The target is ubiquitin-like protein-NEDD8-like protein RUB3 from Dendrobium catenatum, possibly a single domain of it: MDVTFETDDGRRFEEEIWFFSPVSEIKEKLHKSHGFPVSHQTLFFNGMIMEDEHDFEYHNVIQGSVILLRLQRVLEPKPEPEPEPTNGGGRKMKVTVLVPRVATGMKRLEVEVNLADNVSELRKELLRMKERSYSLYLPPEGFFFIYKCSVMEEDKPFWWHDVKAGDIIEIFNGSVTQG

The starting design was a 64-residue minibinder: SRTARSLIRDLEQLIEEYRRRIRLIERYIPDPVIRAESIAEAEARFEQRLVRLLAYFERVERLQ

The two are predicted to dock like this:
């Protein structure tokens, strides 16, 4: 889908956006294409703020639509230094974990994680949830995490994998070995 | 037309994501019952998205 973005200062540019892209991914594309930090972006269509978890279908955006992009510049005369995203200052977000070997069928779990935490923290949380749930069945021979068709590195934080709120992480049977 | 090319690009990406999903299931889900269920879910999701995309295209065509 081809759409036009119009900034506060009257700049216009066109982007090709996938019809099913959530607003969160649209903001990431604008960051890559134009350098606008995601945290500074607010998108408006038909007088409504476009929330990260919604998409063009939700807002009835069509081919050739004009989307307003408000960029938060540092207009304040004395901005405080914004902290870089760092360990220990993480934001919590929800992810959906798919457990494909649940005895009663496929199970979807919503799990809160800190964006700055290593993916290994998700393993620990799932093991705690297993102690509390008979229906949660983790593969006994081992398991690993798949995100967007890639094996997740558990010694890396969720932000290193570009995980966004509401994203799907899948459990696969086996172990990640080098040979 | 530009609208038609845009639709083709959206459809190509939908198909490619579906194909990647099927490859992942076939490679990493060994249990034949869970595998079949996962494939059926991926097919249903693809078919639902395809219907939504085509409905959108029909709407855009009527506006022209």
């Amino acid at each position: 889908m081809d759409v036009t973005f119009e900034t506060d200062d009257g700049r216009r540019f066109e982007e090709e956006i996938w019809f099913f892209s959530p607003v969160s991914e649209i903001k990431e594309k604008l960051h890559k294409s134009h350098g606008f930090p995601v945290s500074h972006q607010t998108l408006f269509f038909n007088g409504m703020i476009m929330e990260d978890e919604h998409d063009f279908e939700y807002h009835n955006v069509i081919q050739g639509s004009v989307i307003l992009l408000r960029l938060q510049r540092v207009l304040e005369p004395k901005p405080e230094p914004e902290p870089e995203p760092t360990n220990g200052g993480g934001r919590k977000m929800k992810v959906t974990v798919l457990v494909p070997r649940v005895a009663t069928g496929m199970k979807r779990l919503e799990v809160e994680v800190n964006l700055a935490d290593n993916v290994s923290e998700l393993r620990k949380e799932l093991l705690r949830m297993k102690e509390r749930s008979y229906s949660l069945y983790l593969p006994p021979e081992g398991f690993f995490f798949i995100y967007k068709c890639s094996v997740m590195e558990e010694d890396k934080p969720f932000w290193w994998h570009d995980v966004k709120a509401g994203d799907i992480i899948e459990i696969f049977n086996g172990s990640v070995t080098q040979g | 037309s530009r609208t038609a090319r845009s639709l083709i690009r959206d459809l190509e990406q939908l198909i490619e994501e579906y194909r990647r999903r099927i490859r992942l299931i076939e490679r990493y889900i060994p249990d034949p019952v869970i595998r079949a269920e996962s494939i059926a879910e991926a097919e249903a999701r693809f078919e639902q998205r395809l219907v939504r995309l085509l409905a959108y295209f029909e709407r855009v065509e009527r506006l022209q």

The binder's two helices lay across a site built around the target's aromatic Trp18, Phe19 and Phe20. Target Met1 and Gln63 offered hydrogen bonds, and Asp2, Glu14, Glu16 and Glu57 paired with binder arginines. The far end of helix 1 and the loop reached another target patch, around Phe144, Glu170 and Phe172. All structures and outcomes here were computed, with each design judged at its predicted interface, and none was measured.

## Variant 1: Q13R

Q13R, in helix 1, left computed binding about the same. Glutamine and arginine both rested against target Trp18, and the added charge found no partner. The starting design was kept.

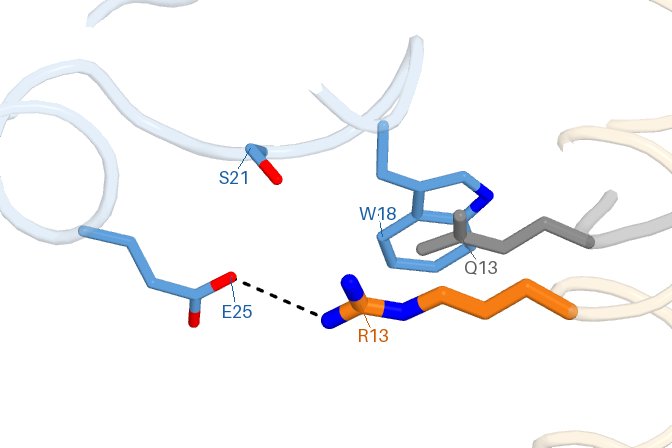
Q13R is shown with the old side chain in gray, the new one in orange, and target Trp18, Ser21 and Glu25 in blue. Dashes in these pictures mark polar contacts in a single prediction; only those that persist from model to model count as bonds in the text.

## Variant 2: S6N and S38D

Together, S6N in helix 1 and S38D in helix 2 were predicted to weaken binding sharply, and both were dropped. Binder Ser6 had hydrogen-bonded to target Gln63 and the Met1 backbone, whereas binder Ser38 only grazed target Met106. The variant could not be placed reliably, so its contacts are unknown. Asparagine may fit poorly where the smaller serine sat, but neither mutation was tested alone.

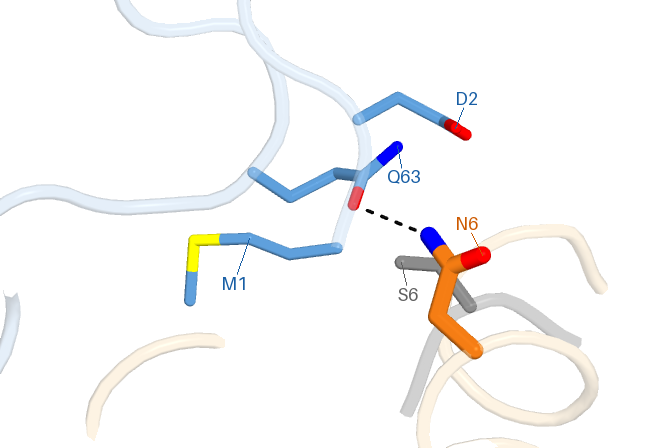
S6N is shown with target Met1, Asp2 and Gln63.

## Variant 3: Q13R and R49L

Pairing Q13R with R49L in helix 2 was predicted to strengthen binding, making this the best design so far. Binder Arg13 still lay against target Trp18, and Leu49 took over the old arginine's contact with target Phe20. Since Q13R alone had been neutral, R49L probably made the difference, perhaps because a nonpolar side chain better suits that aromatic surface.

The binder also shifted. Its Arg20 gained a salt bridge to target Glu170, and its Arg21 reached target Met106 and the Ile171 backbone, while its Glu17 left target Trp18 and its Tyr28 left target Phe172.

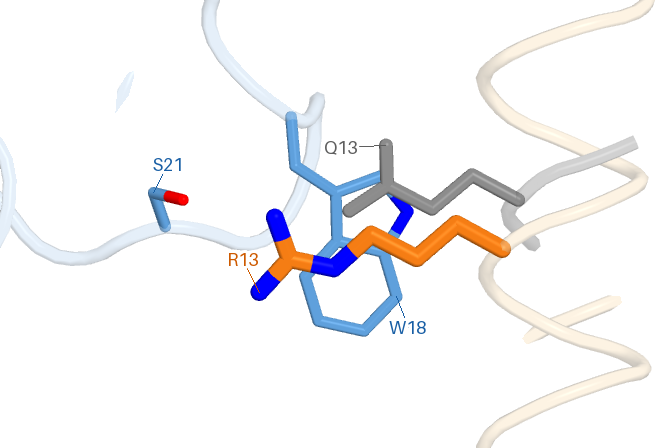
Q13R is shown with target Trp18 and Ser21.

## Variant 4: S6L and L14R

With S6L and L14R, both in helix 1, computed binding fell steeply, and neither was kept. No dependable binding arrangement emerged. Leucine lacks the hydroxyl that binder Ser6 offered to target Met1 and Gln63, and arginine put a charge where binder Leu14 had nestled against target Trp18 and Phe20. Either change could account for the loss.

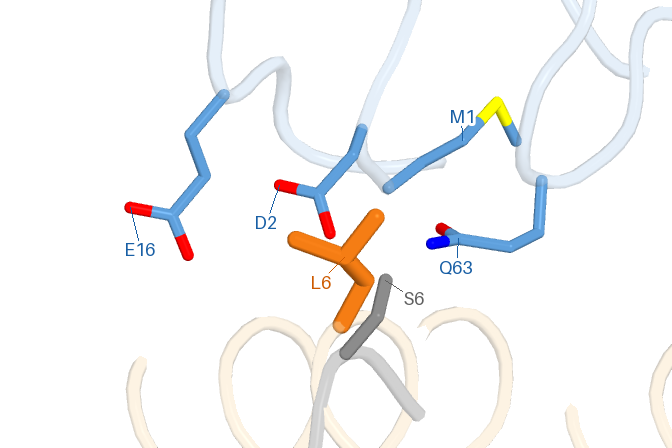
S6L is overlaid on the earlier design's pose, beside target Met1, Asp2, Glu16 and Gln63.

## Variant 5: R9K and R59L

R9K in helix 1 and R59L in helix 2 were predicted to destabilize the complex greatly and were discarded. Binder Arg9 had formed salt bridges with target Asp2 and Glu16, and binder Arg59 had hydrogen-bonded to target Asn60. Lysine keeps the charge but may span those acids less well, and a leucine side chain cannot hydrogen-bond. The variant's placement was too uncertain to check either explanation.

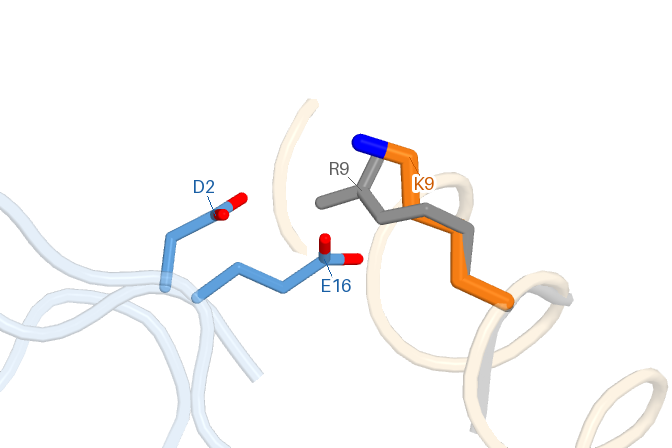
R9K is overlaid on the earlier design's pose, beside target Asp2 and Glu16.

## Variant 6: R21L

R21L, in helix 1, made little difference to computed binding and was not adopted. Binder Arg21 had touched target Met106 and Phe172, paired with Glu170 and hydrogen-bonded to the Ile171 backbone. Leucine made no lasting contact. As the binder shifted, its Arg20 and Leu24 also lost contacts, while its Glu17 returned to target Trp18. The network around binder Arg21 apparently mattered less than its extent suggested.

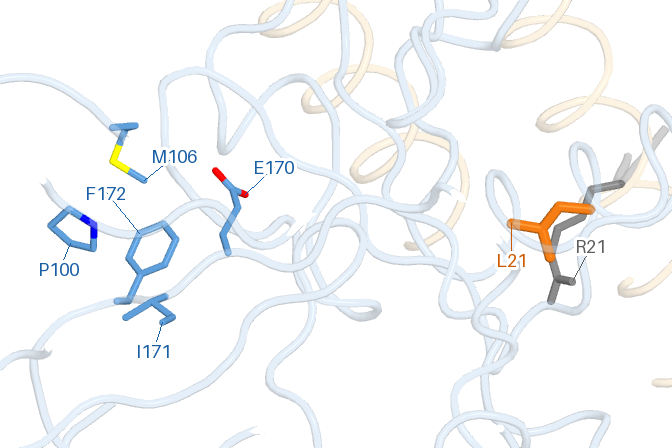
R21L is shown with target Pro100, Met106, Glu170, Ile171 and Phe172.

## Variant 7: R13L and I25V

After R13L and I25V in helix 1, computed binding was essentially unchanged, so the best design so far stood. Binder Leu13 kept the contact with target Trp18, and binder Val25 kept the one with target Phe172, suggesting some freedom in how these rings are covered. Elsewhere, binder Arg9 lost its salt bridge to target Asp2 without an evident net cost.

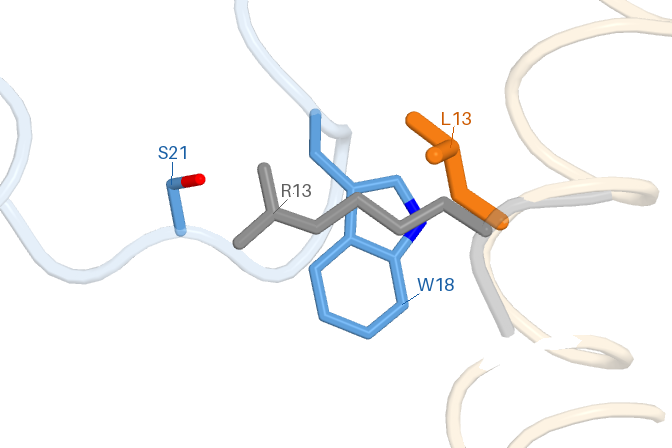
R13L is shown with target Trp18 and Ser21.

## Variant 8: D10F and I29N

D10F in helix 1 and I29N in the loop were predicted to weaken binding severely and were rejected. Binder Asp10 had hydrogen-bonded to the target backbone at Met1 and Phe19, which a phenylalanine side chain cannot do. Binder Ile29 had leaned on target Phe144 and Phe172, a nonpolar setting less suited to asparagine. Both are plausible causes, but the variant gave no trustworthy model of the complex.

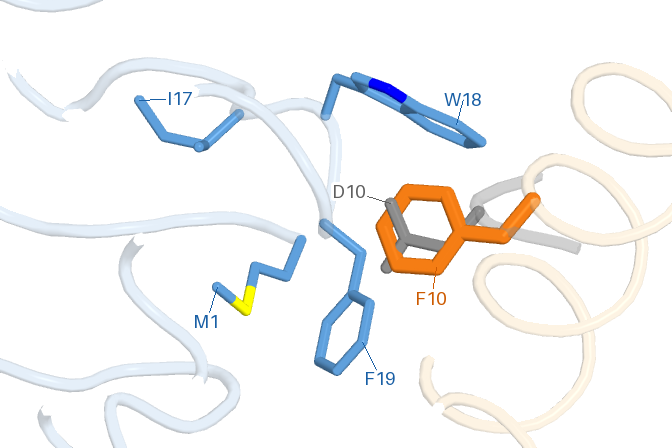
D10F is shown with target Met1, Ile17, Trp18 and Phe19.

## Variant 9: I34V and V60A

I34V and V60A, both in helix 2, sent computed binding far down and were not kept. Binder Ile34 had sat against target Glu141, Asn173 and Gly174, but valine only brushed the latter two. Binder Ala60 lost the hold that valine had on target Ile62, and binder Tyr28 left target Phe144. Shortening side chains at both ends of the helix probably loosened its fit, though each mutation's share is unknown.

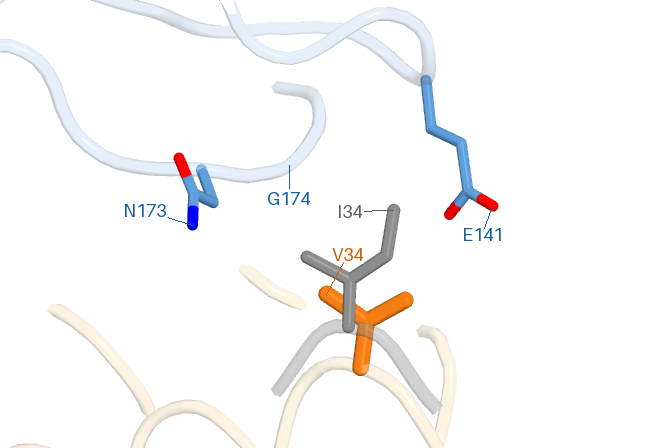
I34V is shown with target Glu141, Asn173 and Gly174.

## Variant 10: R59L and V60L

R59L and V60L, near the end of helix 2, were predicted to destabilize the complex markedly and were set aside. The binder's position became uncertain. Leucine could not reproduce the hydrogen bond from binder Arg59 to target Asn60, and it may have fitted target Ile62 less well than binder Val60 did. R59L was shared with variant 5, which casts suspicion on it without isolating it.

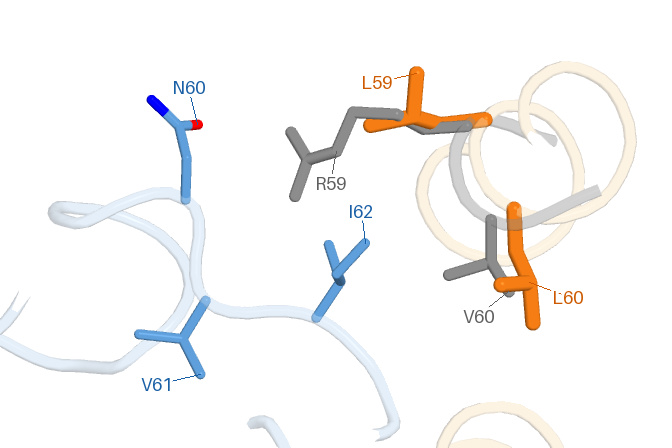
R59L and V60L are overlaid on the earlier design's pose, beside target Asn60, Val61 and Ile62.

## Variant 11: R20Q

R20Q, in helix 1, left computed binding roughly level and was not carried forward. The salt bridge to target Glu170 disappeared, and glutamine merely skimmed target Cys149. As in variant 6, that bridge seemed dispensable, although new contacts from binder Glu17 to target Trp18 and binder Ile29 to target Asn173 may have compensated.

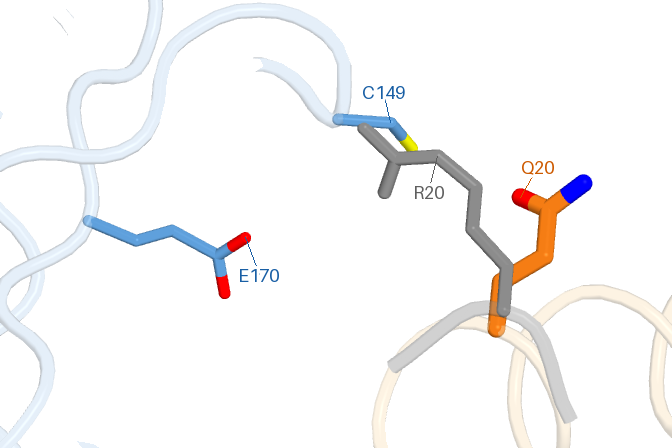
R20Q is shown with target Cys149 and Glu170.

## Variant 12: R13E and L49A

With R13E in helix 1 and L49A in helix 2, computed binding went down, and both were dropped. The new residues still touched target Trp18 and Phe20, respectively, but the binder shifted, and its Arg20 and Arg21 lost the contacts gained in variant 3. Alanine probably covered target Phe20 less fully than leucine, though the charge reversal at binder position 13 may also have contributed.

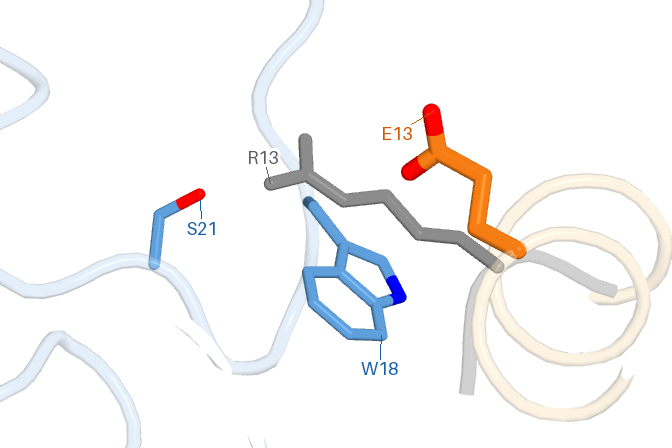
R13E is shown with target Trp18 and Ser21.

## Variant 13: V33R

V33R, early in helix 2, was predicted to stabilize the complex and gave a new best design so far. Valine had made no consistent contact, whereas the longer, positive arginine formed a salt bridge with target Glu141. No other contacts changed, so this pairing likely explains the gain.

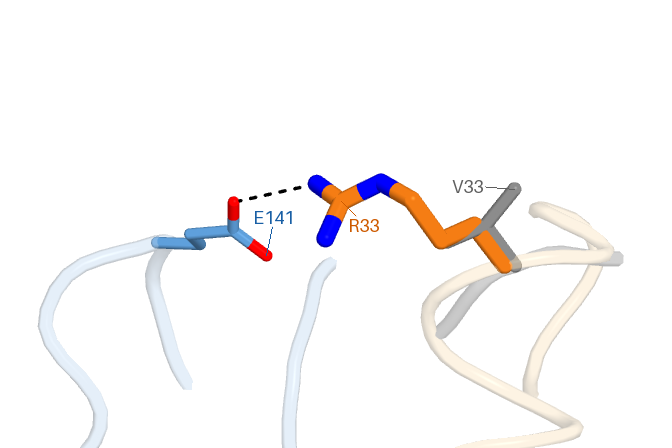
V33R is shown with target Glu141.

## Variant 14: S38N and Y56H

S38N and Y56H, both in helix 2, were predicted to weaken binding greatly and were discarded. At binder position 38, a glancing contact with target Asn173 became a hydrogen bond to its backbone. Binder His56 kept tyrosine's contacts with target Met1, Phe19 and Ile62, but its hydrogen bond moved from the target backbone at Gln63 to Val61. The smaller ring may fill this spot less well. Binder Arg21, Ile34 and Glu41 also lost contacts, leaving the cause unresolved.

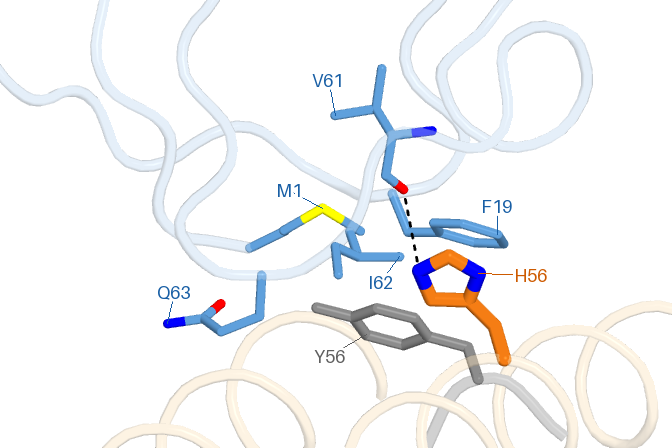
Y56H is shown with target Met1, Phe19, Val61, Ile62 and Gln63.

## Variant 15: E41Q and Y56H

E41Q and Y56H, in helix 2, lowered computed binding, and neither was retained. Binder Gln41 made only faint contact with target Val102, where glutamate had rested, and binder His56 again bonded to the backbone of target Val61 instead of Gln63. Its recurrence makes Y56H the likelier liability, though the milder loss than in variant 14 suggests that the accompanying mutations mattered too.

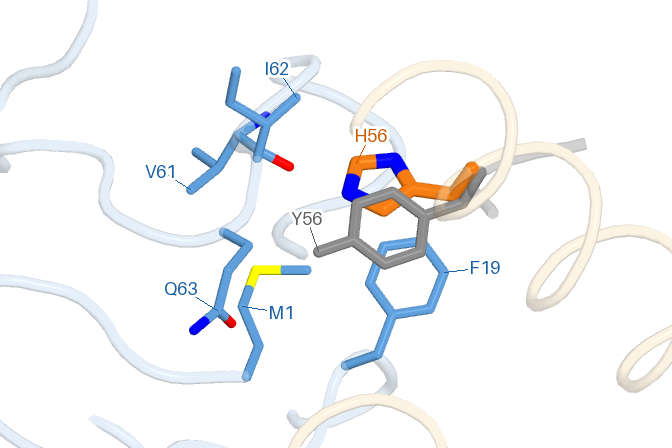
Y56H is shown among target Met1, Phe19, Val61, Ile62 and Gln63.

## The resulting design and what the target favors

The best design overall was variant 13, carrying Q13R, V33R and R49L, and it was predicted to bind more strongly than the start: SRTARSLIRDLERLIEEYRRRIRLIERYIPDPRIRAESIAEAEARFEQLLVRLLAYFERVERLQ

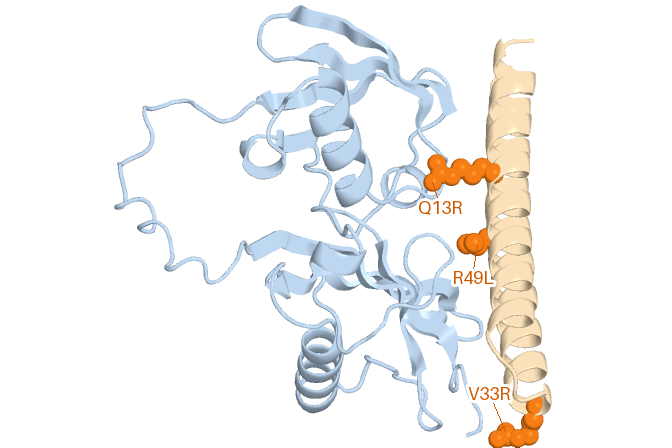
The whole final complex is shown with the target in pale blue, the binder in pale orange, and side chains that differ from the start as orange spheres.

This interface was modelled with confidence. The predictions favored nonpolar cover for target Trp18, Phe19 and Phe20, supplied by binder Leu14, Leu49 and Leu53, and an arginine at binder position 33 to meet target Glu141. Binder position 13 accepted glutamine, arginine or leucine, while Gln20, Leu21 and Val25 in the binder were tolerated without benefit.

The predictions also favored keeping the binder's small polar Ser6 and Asp10 against the target backbone, its Arg9 and Arg59 for polar pairing, its large aromatic Tyr56, and its branched nonpolar Ile29, Ile34 and Val60. That evidence came from paired mutations and is less certain for any one position. With that caveat, the predictions argued against added bulk at binder positions 6 and 10, a charge at 14, and smaller side chains at 34, 49, 56 and 60.